# Side-chain substitutions in a minibinder against a SiaC family protein

The target was a bacterial SiaC family regulatory phosphoprotein domain-containing protein.

Target sequence: MDRLQLPQTERSPLVDFDFDRQQLRLEGESYPEDAAAFFGPLIAALDRYLERLRAEPPASALIVDLRLAYFNSSSAKAFMNIFQRLEAAARDGIEVRVNWHYQTDDETMMEFGEDFREDFQAARFELCVFD

Starting binder sequence: RKEFNLRAALDALRAAPPGSRAARLAAQEIFRIIAFAERDPERFPLSPENKGLLGEVIEELERRGFFRDDPAFYEMLERQLARA

This is the structural model for those sequences.
């Protein structure tokens, strides 16, 4: 599948879905004017990709990195939808690792990560502090 | 049971310049408090003081335009207000 790359804007995160390398990335701030329009195509691409992985399970992990400085509630709902798909893939036998990056002293972002982590049983969800 | 400081988040929102990152972070903290209370009210109940603030919180967020791009946030807050 072709690599999906969207640049960071004022209201939307950088997106880098490198499907051939099994590395997915979201970074920055997320409060798009139309969350469905922004995230819908990303989730559709993820769905097609995960079906390909199910058909031909890889030996190496799918790595997903989220490094968000801010997000609104509509974005949080999109992240939960993405996470549900990643957990389902892991339940189907795909090795999945999700890295939630938060800055030192960003207590709010850390606590979001702790909450999201409770939704994962098969996939590995890790909190990753950075300076 | 963990109690959140909704007053502090509201005060931070009111103090922040319009359109600023400080305003967005204050709104995000409000969202976190309400989302936790809605998802797990036994562990994260809204205190009577926090319930009493919901009307002011909704009014301030609306005045600053936060519901325009995020109607689910408004619906969540209204559900909590109706239960107060």
């Amino acid at each position: 599948m072709d690599r999906l790359q969207l640049p960071q804007t004022e209201r939307s995160p950088l997106v880098d879905f490198d499907f051939d390398r099994q590395q997915l990335r979201l970074e920055g701030e997320s409060y798009p004017e139309d969350a469905a329009a922004f995230f819908g195509p990303l989730i559709a691409a993820l769905d097609r990709y995960l079906e390909r992985l199910r058909a031909e399970p890889p030996a190496s992990a799918l790595i997903v990195d989220l490094r968000l400085a801010y997000f609104n509630s509509s974005s949080a709902k999109a992240f939960m939808n993405i996470f549900q798909r990643l957990e389902a893939a892991a339940r189907d036998g795909i090795e999945v690792r999700v890295n939630w990056h938060y800055q030192t002293d960003d207590e709010t972002m850390m606590e979001f990560g702790e909450d999201f982590r409770e939704d994962f049983q098969a996939a590995r969800f890790e909190l990753c502090v950075f300076d | 049971r963990k109690e959140f400081n909704l007053r502090a988040a509201l005060d931070a929102l009111r103090a922040a310049p319009p359109g600023s990152r400080a305003a967005r972070l204050a709104a995000q903290e409000i969202f976190r408090i309400i989302a936790f209370a809605e998802r797990d009210p036994e562990r994260f109940p809204l205190s009577p003081e926090n319930k009493g603030l919901l009307g002011e919180v909704i009014e301030e967020l609306e005045r600053r335009g936060f519901f325009r791009d995020d109607p689910a946030f408004y619906e969540m807050l209204e559900r909590q207000l109706a239960r107060a």

All structures and binding effects described here were predicted by computation, and none was measured.

1. Grafting Q28V onto the starting design was predicted to loosen its grip on the target severely. Gln28, in binder helix 2, had rested against target Tyr70, Thr108 and Phe112 and hydrogen-bonded to the backbone of Phe71. With valine, no reliable bound structure emerged. A short, branched side chain without an amide probably could replace neither the reach nor the hydrogen bond. The starting sequence remained the working design.

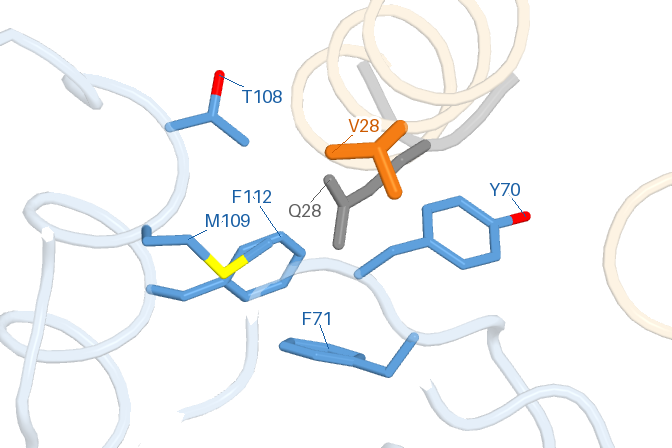
Q28V, with the old side chain in gray, the new one in orange, and target Tyr70, Phe71, Thr108, Met109 and Phe112 in blue. Throughout, dashed lines are the polar contacts of just the one model drawn; the text goes by what most predictions agree on, which may be fewer bonds.

2. When introduced into this binder, R21M greatly impaired predicted binding. Arg21, in binder helix 2, had formed a salt bridge with target Glu29, and the methionine variant could not be placed on the target with confidence. Methionine is long but uncharged, so the charge pair may have helped to anchor this pose. Arginine was retained.

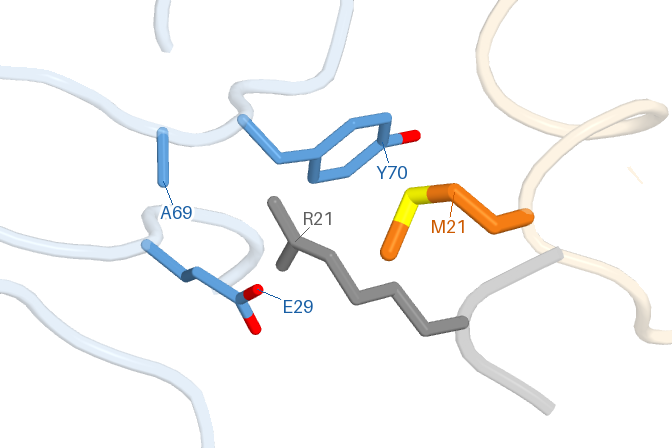
R21M beside target Glu29, Ala69 and Tyr70.

3. Variant R24F behaved in the prediction as a compromised binder and was set aside. Arg24, in binder helix 2, had paired with target Glu29, hydrogen-bonded to Tyr31 and lain against both Tyr31 and Tyr70. Phenylalanine kept only the Tyr70 contact. A rigid, nonpolar ring apparently made a poor match for the polar groups here.

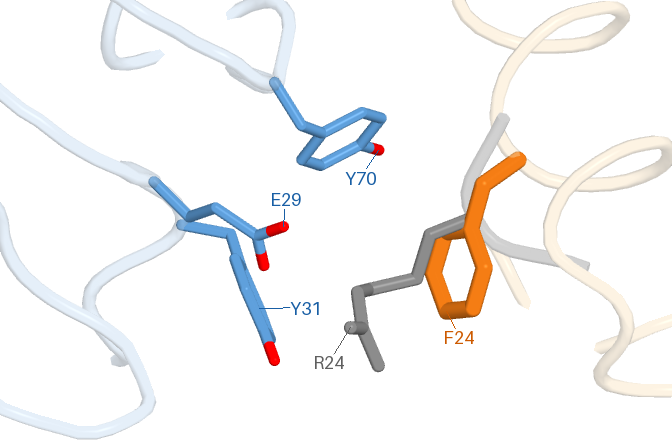
R24F beside target Glu29, Tyr31 and Tyr70.

4. For the F73L variant, the computed affinity improved. Phe73, in binder helix 4, had packed against target Ser73, which leucine only grazed. Binder Ala72 now met that serine, while binder Gln28 lost its contact with target Thr108. The smaller side chain may have let helix 4 settle more comfortably, although the contacts alone did not establish this. F73L entered the working design.

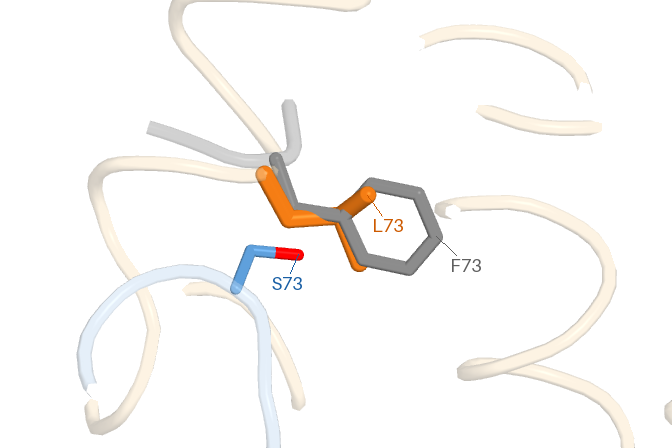
F73L in the binder, next to target Ser73.

5. The A35F variant was predicted to be a stronger binder than the working design. Ala35, in binder helix 2, had made no lasting contact, whereas phenylalanine reached Ala76 and Met80 on a target helix. Covering this nonpolar patch was a plausible source of the gain, but the pose also shifted. Binder Arg21 exchanged target Glu29 for Asp105, binder Phe31 gained contacts with target Phe71 and Asn72, and binder Arg24 let go of target Tyr31. A35F was carried forward.

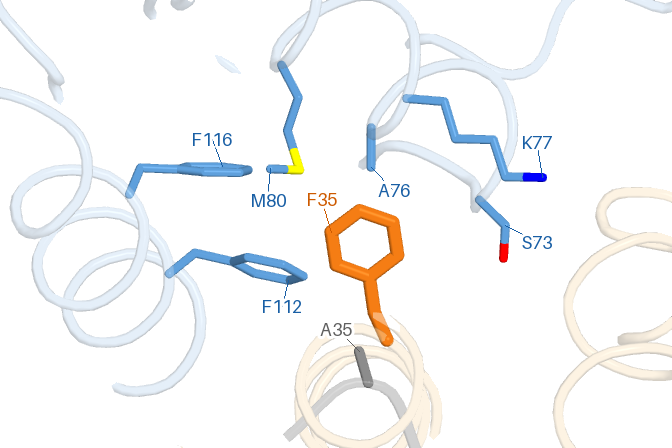
A35F among target Ala76, Lys77, Met80, Phe112 and Phe116.

6. Introducing R39N into the binder left its predicted affinity about the same. In the working design, Arg39 of helix 2 lay against target Met80. Asparagine preserved that contact and added a hydrogen bond to target Lys77, while binder Phe35 gained target Lys77 and Phe116. However, binder Asp40 came close to target Asp119, and their repulsion may have offset the additions. The substitution was not kept.

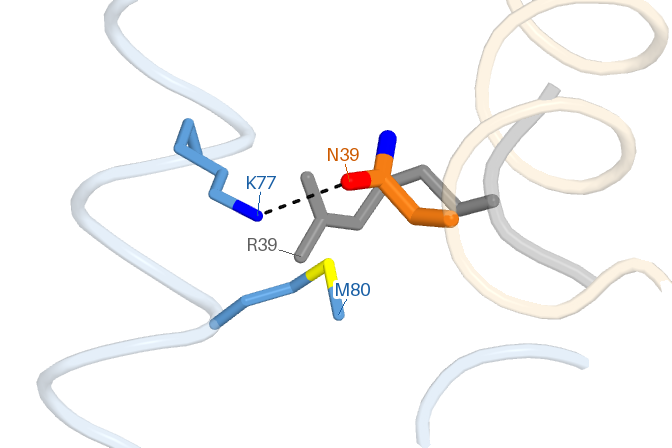
R39N near target Lys77 and Met80.

7. Grafting F31A onto the working design improved its modelled grip on the target. Phe31, in binder helix 2, had contacted target Phe71, Asn72, Ser73 and Phe112, while alanine merely brushed Ser73. One turn along the helix, binder Phe35 gained target Lys77 and Phe116, suggesting that the ring at 31 had hindered its neighbour. The gain came despite several lost contacts, including the salt bridge from binder Arg43 to target Glu118, and despite binder Arg39 approaching the like-charged target Lys77. F31A joined the working design.

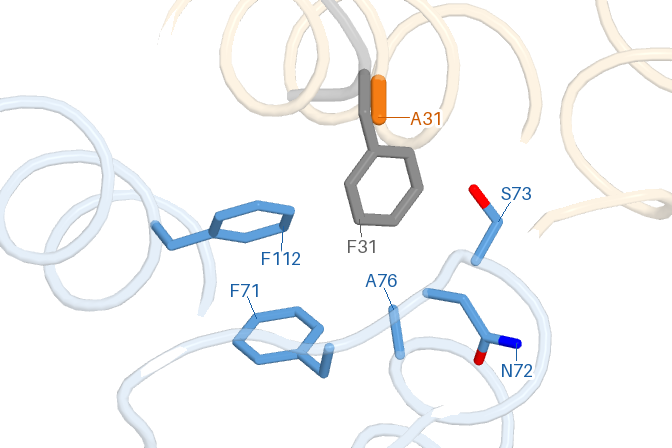
F31A among target Phe71, Asn72, Ser73, Ala76 and Phe112.

8. When introduced into this binder, E29L impaired predicted binding. The binder's Glu29, in helix 2, had hydrogen-bonded to target Thr108 while sitting near the like charge of target Glu111. Leucine removed both interactions and scarcely reached either residue, and binder Phe35 lost target Phe116. The hydrogen bond seemed to be worth more than relief from the repulsion, and glutamate stayed.

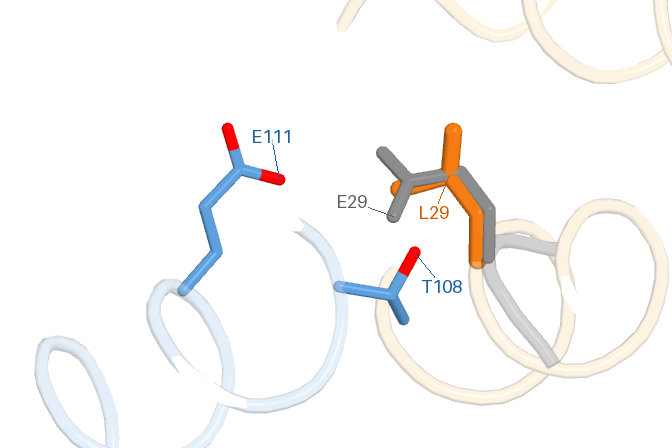
E29L near target Thr108 and Glu111.

9. Variant D70F behaved as a severely compromised binder in the prediction and was dropped. Asp70, in a binder loop, had nestled against target Asn72 and Ser73, hydrogen-bonding to both the backbone and the side chain of the serine. Phenylalanine gave no trustworthy bound arrangement, probably because its bulky ring could not accept those bonds.

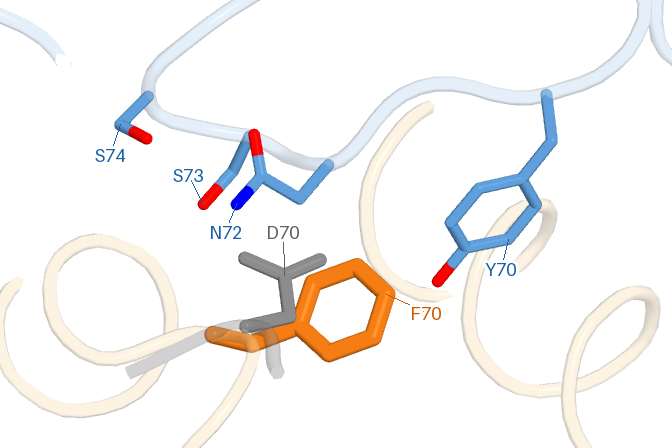
D70F beside target Tyr70, Asn72, Ser73 and Ser74.

10. For the A72M variant, the computed affinity held roughly steady. Ala72, in binder helix 4, already touched target Ser73 and Ser74, and methionine extended the contact to Lys77. Laying a flexible, nonpolar chain over this polar surface appeared to add little, and alanine remained.

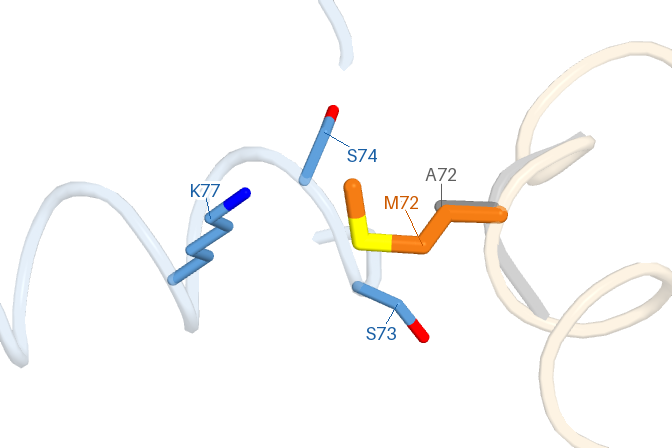
A72M beside target Ser73, Ser74 and Lys77.

11. The D70W variant was predicted to be a far weaker binder than the working design. Tryptophan lost the hydrogen bonds from binder Asp70 to target Ser73 and only skimmed that residue, with the binder in a different pose. The large indole presumably could not stand in for a compact hydrogen-bond acceptor. It was not carried forward.

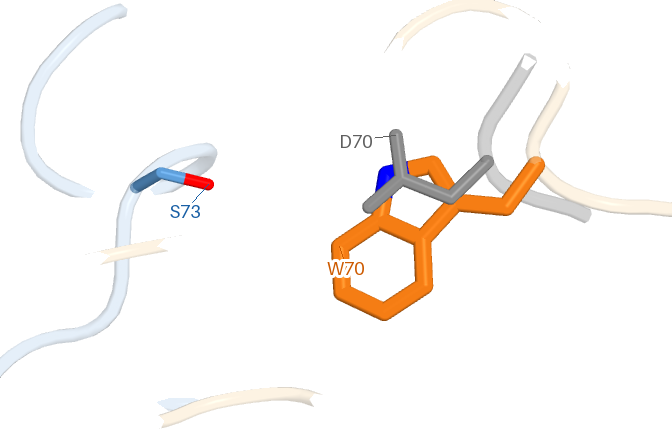
D70W near target Ser73, with the old binder laid onto the new pose.

12. Introducing A31L into the binder left its predicted affinity essentially unchanged. Where binder Ala31 had hardly met the target, leucine packed against Asn72, Ser73 and Phe112. Binder Gln28 also gained target Phe112, but binder Ala72 lost target Ser73 and Ser74, so the changes may have cancelled. Leucine was tolerated, and the working design kept alanine.

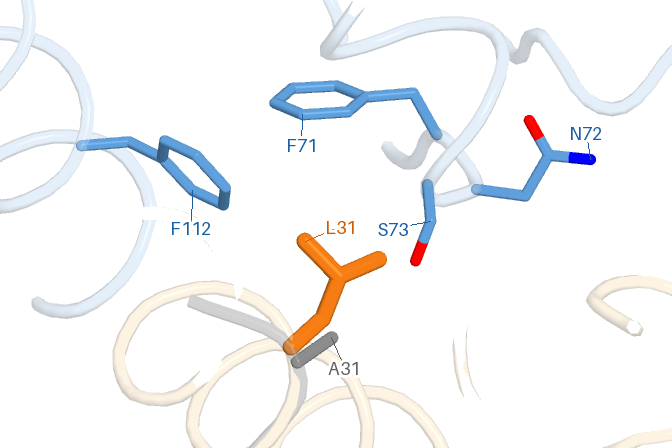
A31L among target Phe71, Asn72, Ser73 and Phe112.

13. Grafting F44Y onto the working design left its modelled grip much as it was. Phe44, in a binder loop, leaned on target Asp115, and tyrosine did the same while adding a hydrogen bond to it. Competition from water may have limited the value of that bond, and binder Phe35 also lost target Phe116. Phenylalanine was retained.

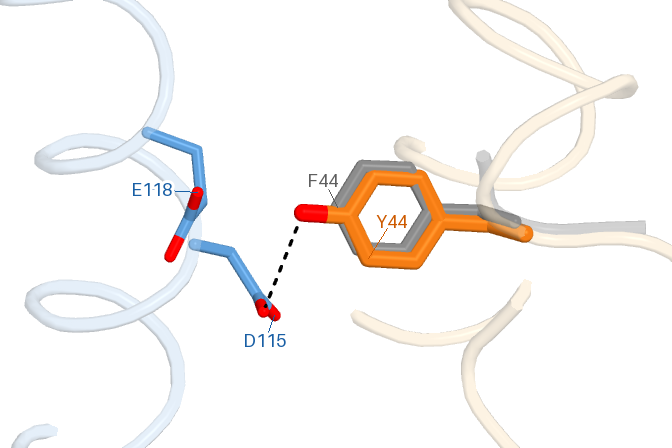
F44Y near target Asp115 and Glu118.

14. When introduced into this binder, R24G had little effect on predicted binding and was not adopted. Glycine gave up the salt bridge from binder Arg24 to target Glu29 and the packing on Tyr70, while binder Arg39 regained target Met80. Arg24 had already lost its hold on target Tyr31 when the pose shifted, so it may have mattered less by now. Alternatively, the earlier cost of R24F may have come from the ring itself.

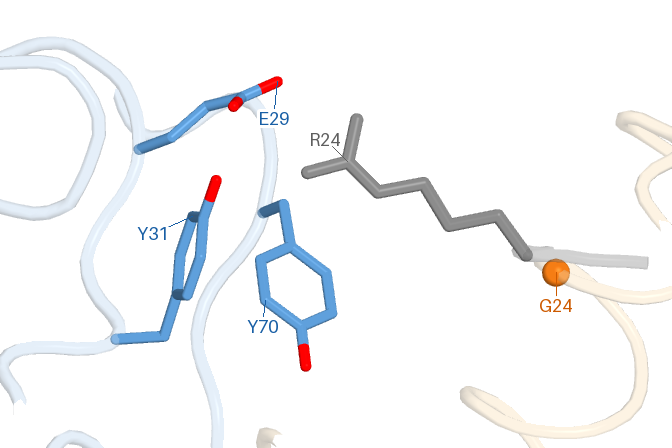
R24G beside target Glu29, Tyr31 and Tyr70.

15. Variant D70A behaved as a much poorer binder in the prediction and was discarded. Alanine made only glancing contact with target Ser73 and none of the hydrogen bonds of binder Asp70. New salt bridges from binder Arg1, Arg39 and Arg43 to target Glu118, Asp119 and Asp115, respectively, did not compensate. Since a small side chain also fared badly, bulk alone seemed unlikely to explain the losses at this position.

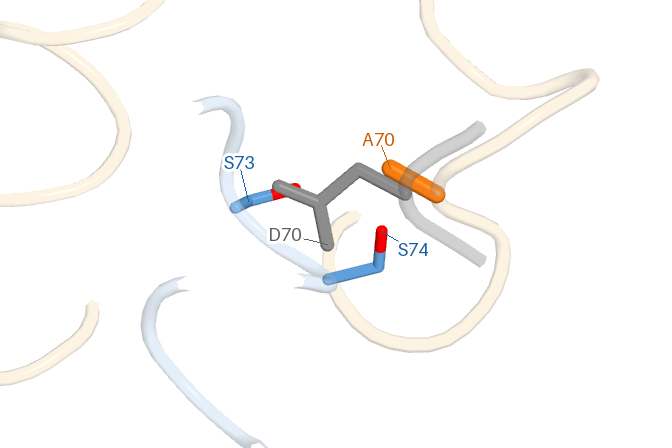
D70A near target Ser73 and Ser74, with the old binder laid onto the new pose.

16. For the D70N variant, the computed affinity declined, though less than with the other replacements of binder Asp70. Asparagine kept the packing on target Asn72 and Ser73 and the hydrogen bonds to Ser73, so the contacts did not explain the decline. A charged carboxylate may accept those bonds more strongly than a neutral amide. Aspartate stayed.

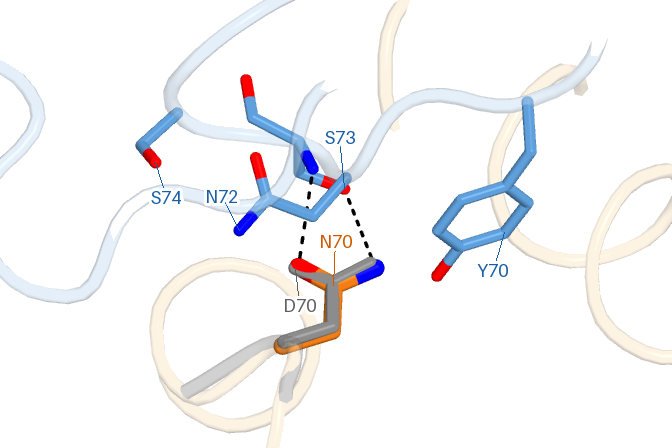
D70N beside target Tyr70, Asn72, Ser73 and Ser74.

The best design overall was F31A+A35F+F73L. It was predicted to bind far better than the starting design, and its interface was modelled with confidence.

Final binder sequence: RKEFNLRAALDALRAAPPGSRAARLAAQEIARIIFFAERDPERFPLSPENKGLLGEVIEELERRGFFRDDPALYEMLERQLARA

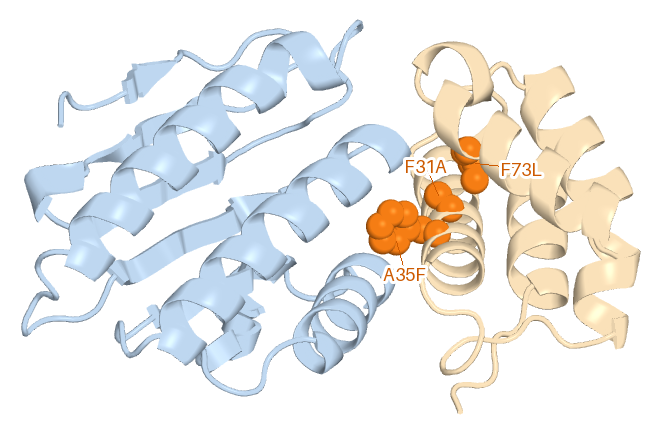
The final complex, with the target in pale blue, the binder in pale orange and the side chains of F31A+A35F+F73L as orange spheres.

The predictions favored a binder that combined polar anchors with a well-placed aromatic ring. The clearest requirement was aspartate at binder position 70, hydrogen-bonded to target Ser73, where even asparagine fell short. Binder Gln28, bonded to the backbone of target Phe71, and Arg21 also appeared important, although each was tested with only one replacement in the starting pose. Phenylalanine was favored at binder position 35, where it covered target Ala76, Lys77, Met80 and Phe116, and glutamate was preferred to leucine at 29, opposite target Thr108.

The predictions disfavored nonpolar side chains at binder position 70 and phenylalanine at 24, 31 and 73. Alanine or leucine suited position 31, and leucine suited 73. Extra hydrogen bonds or packing from binder positions 39, 44 and 72 brought no clear predicted gain.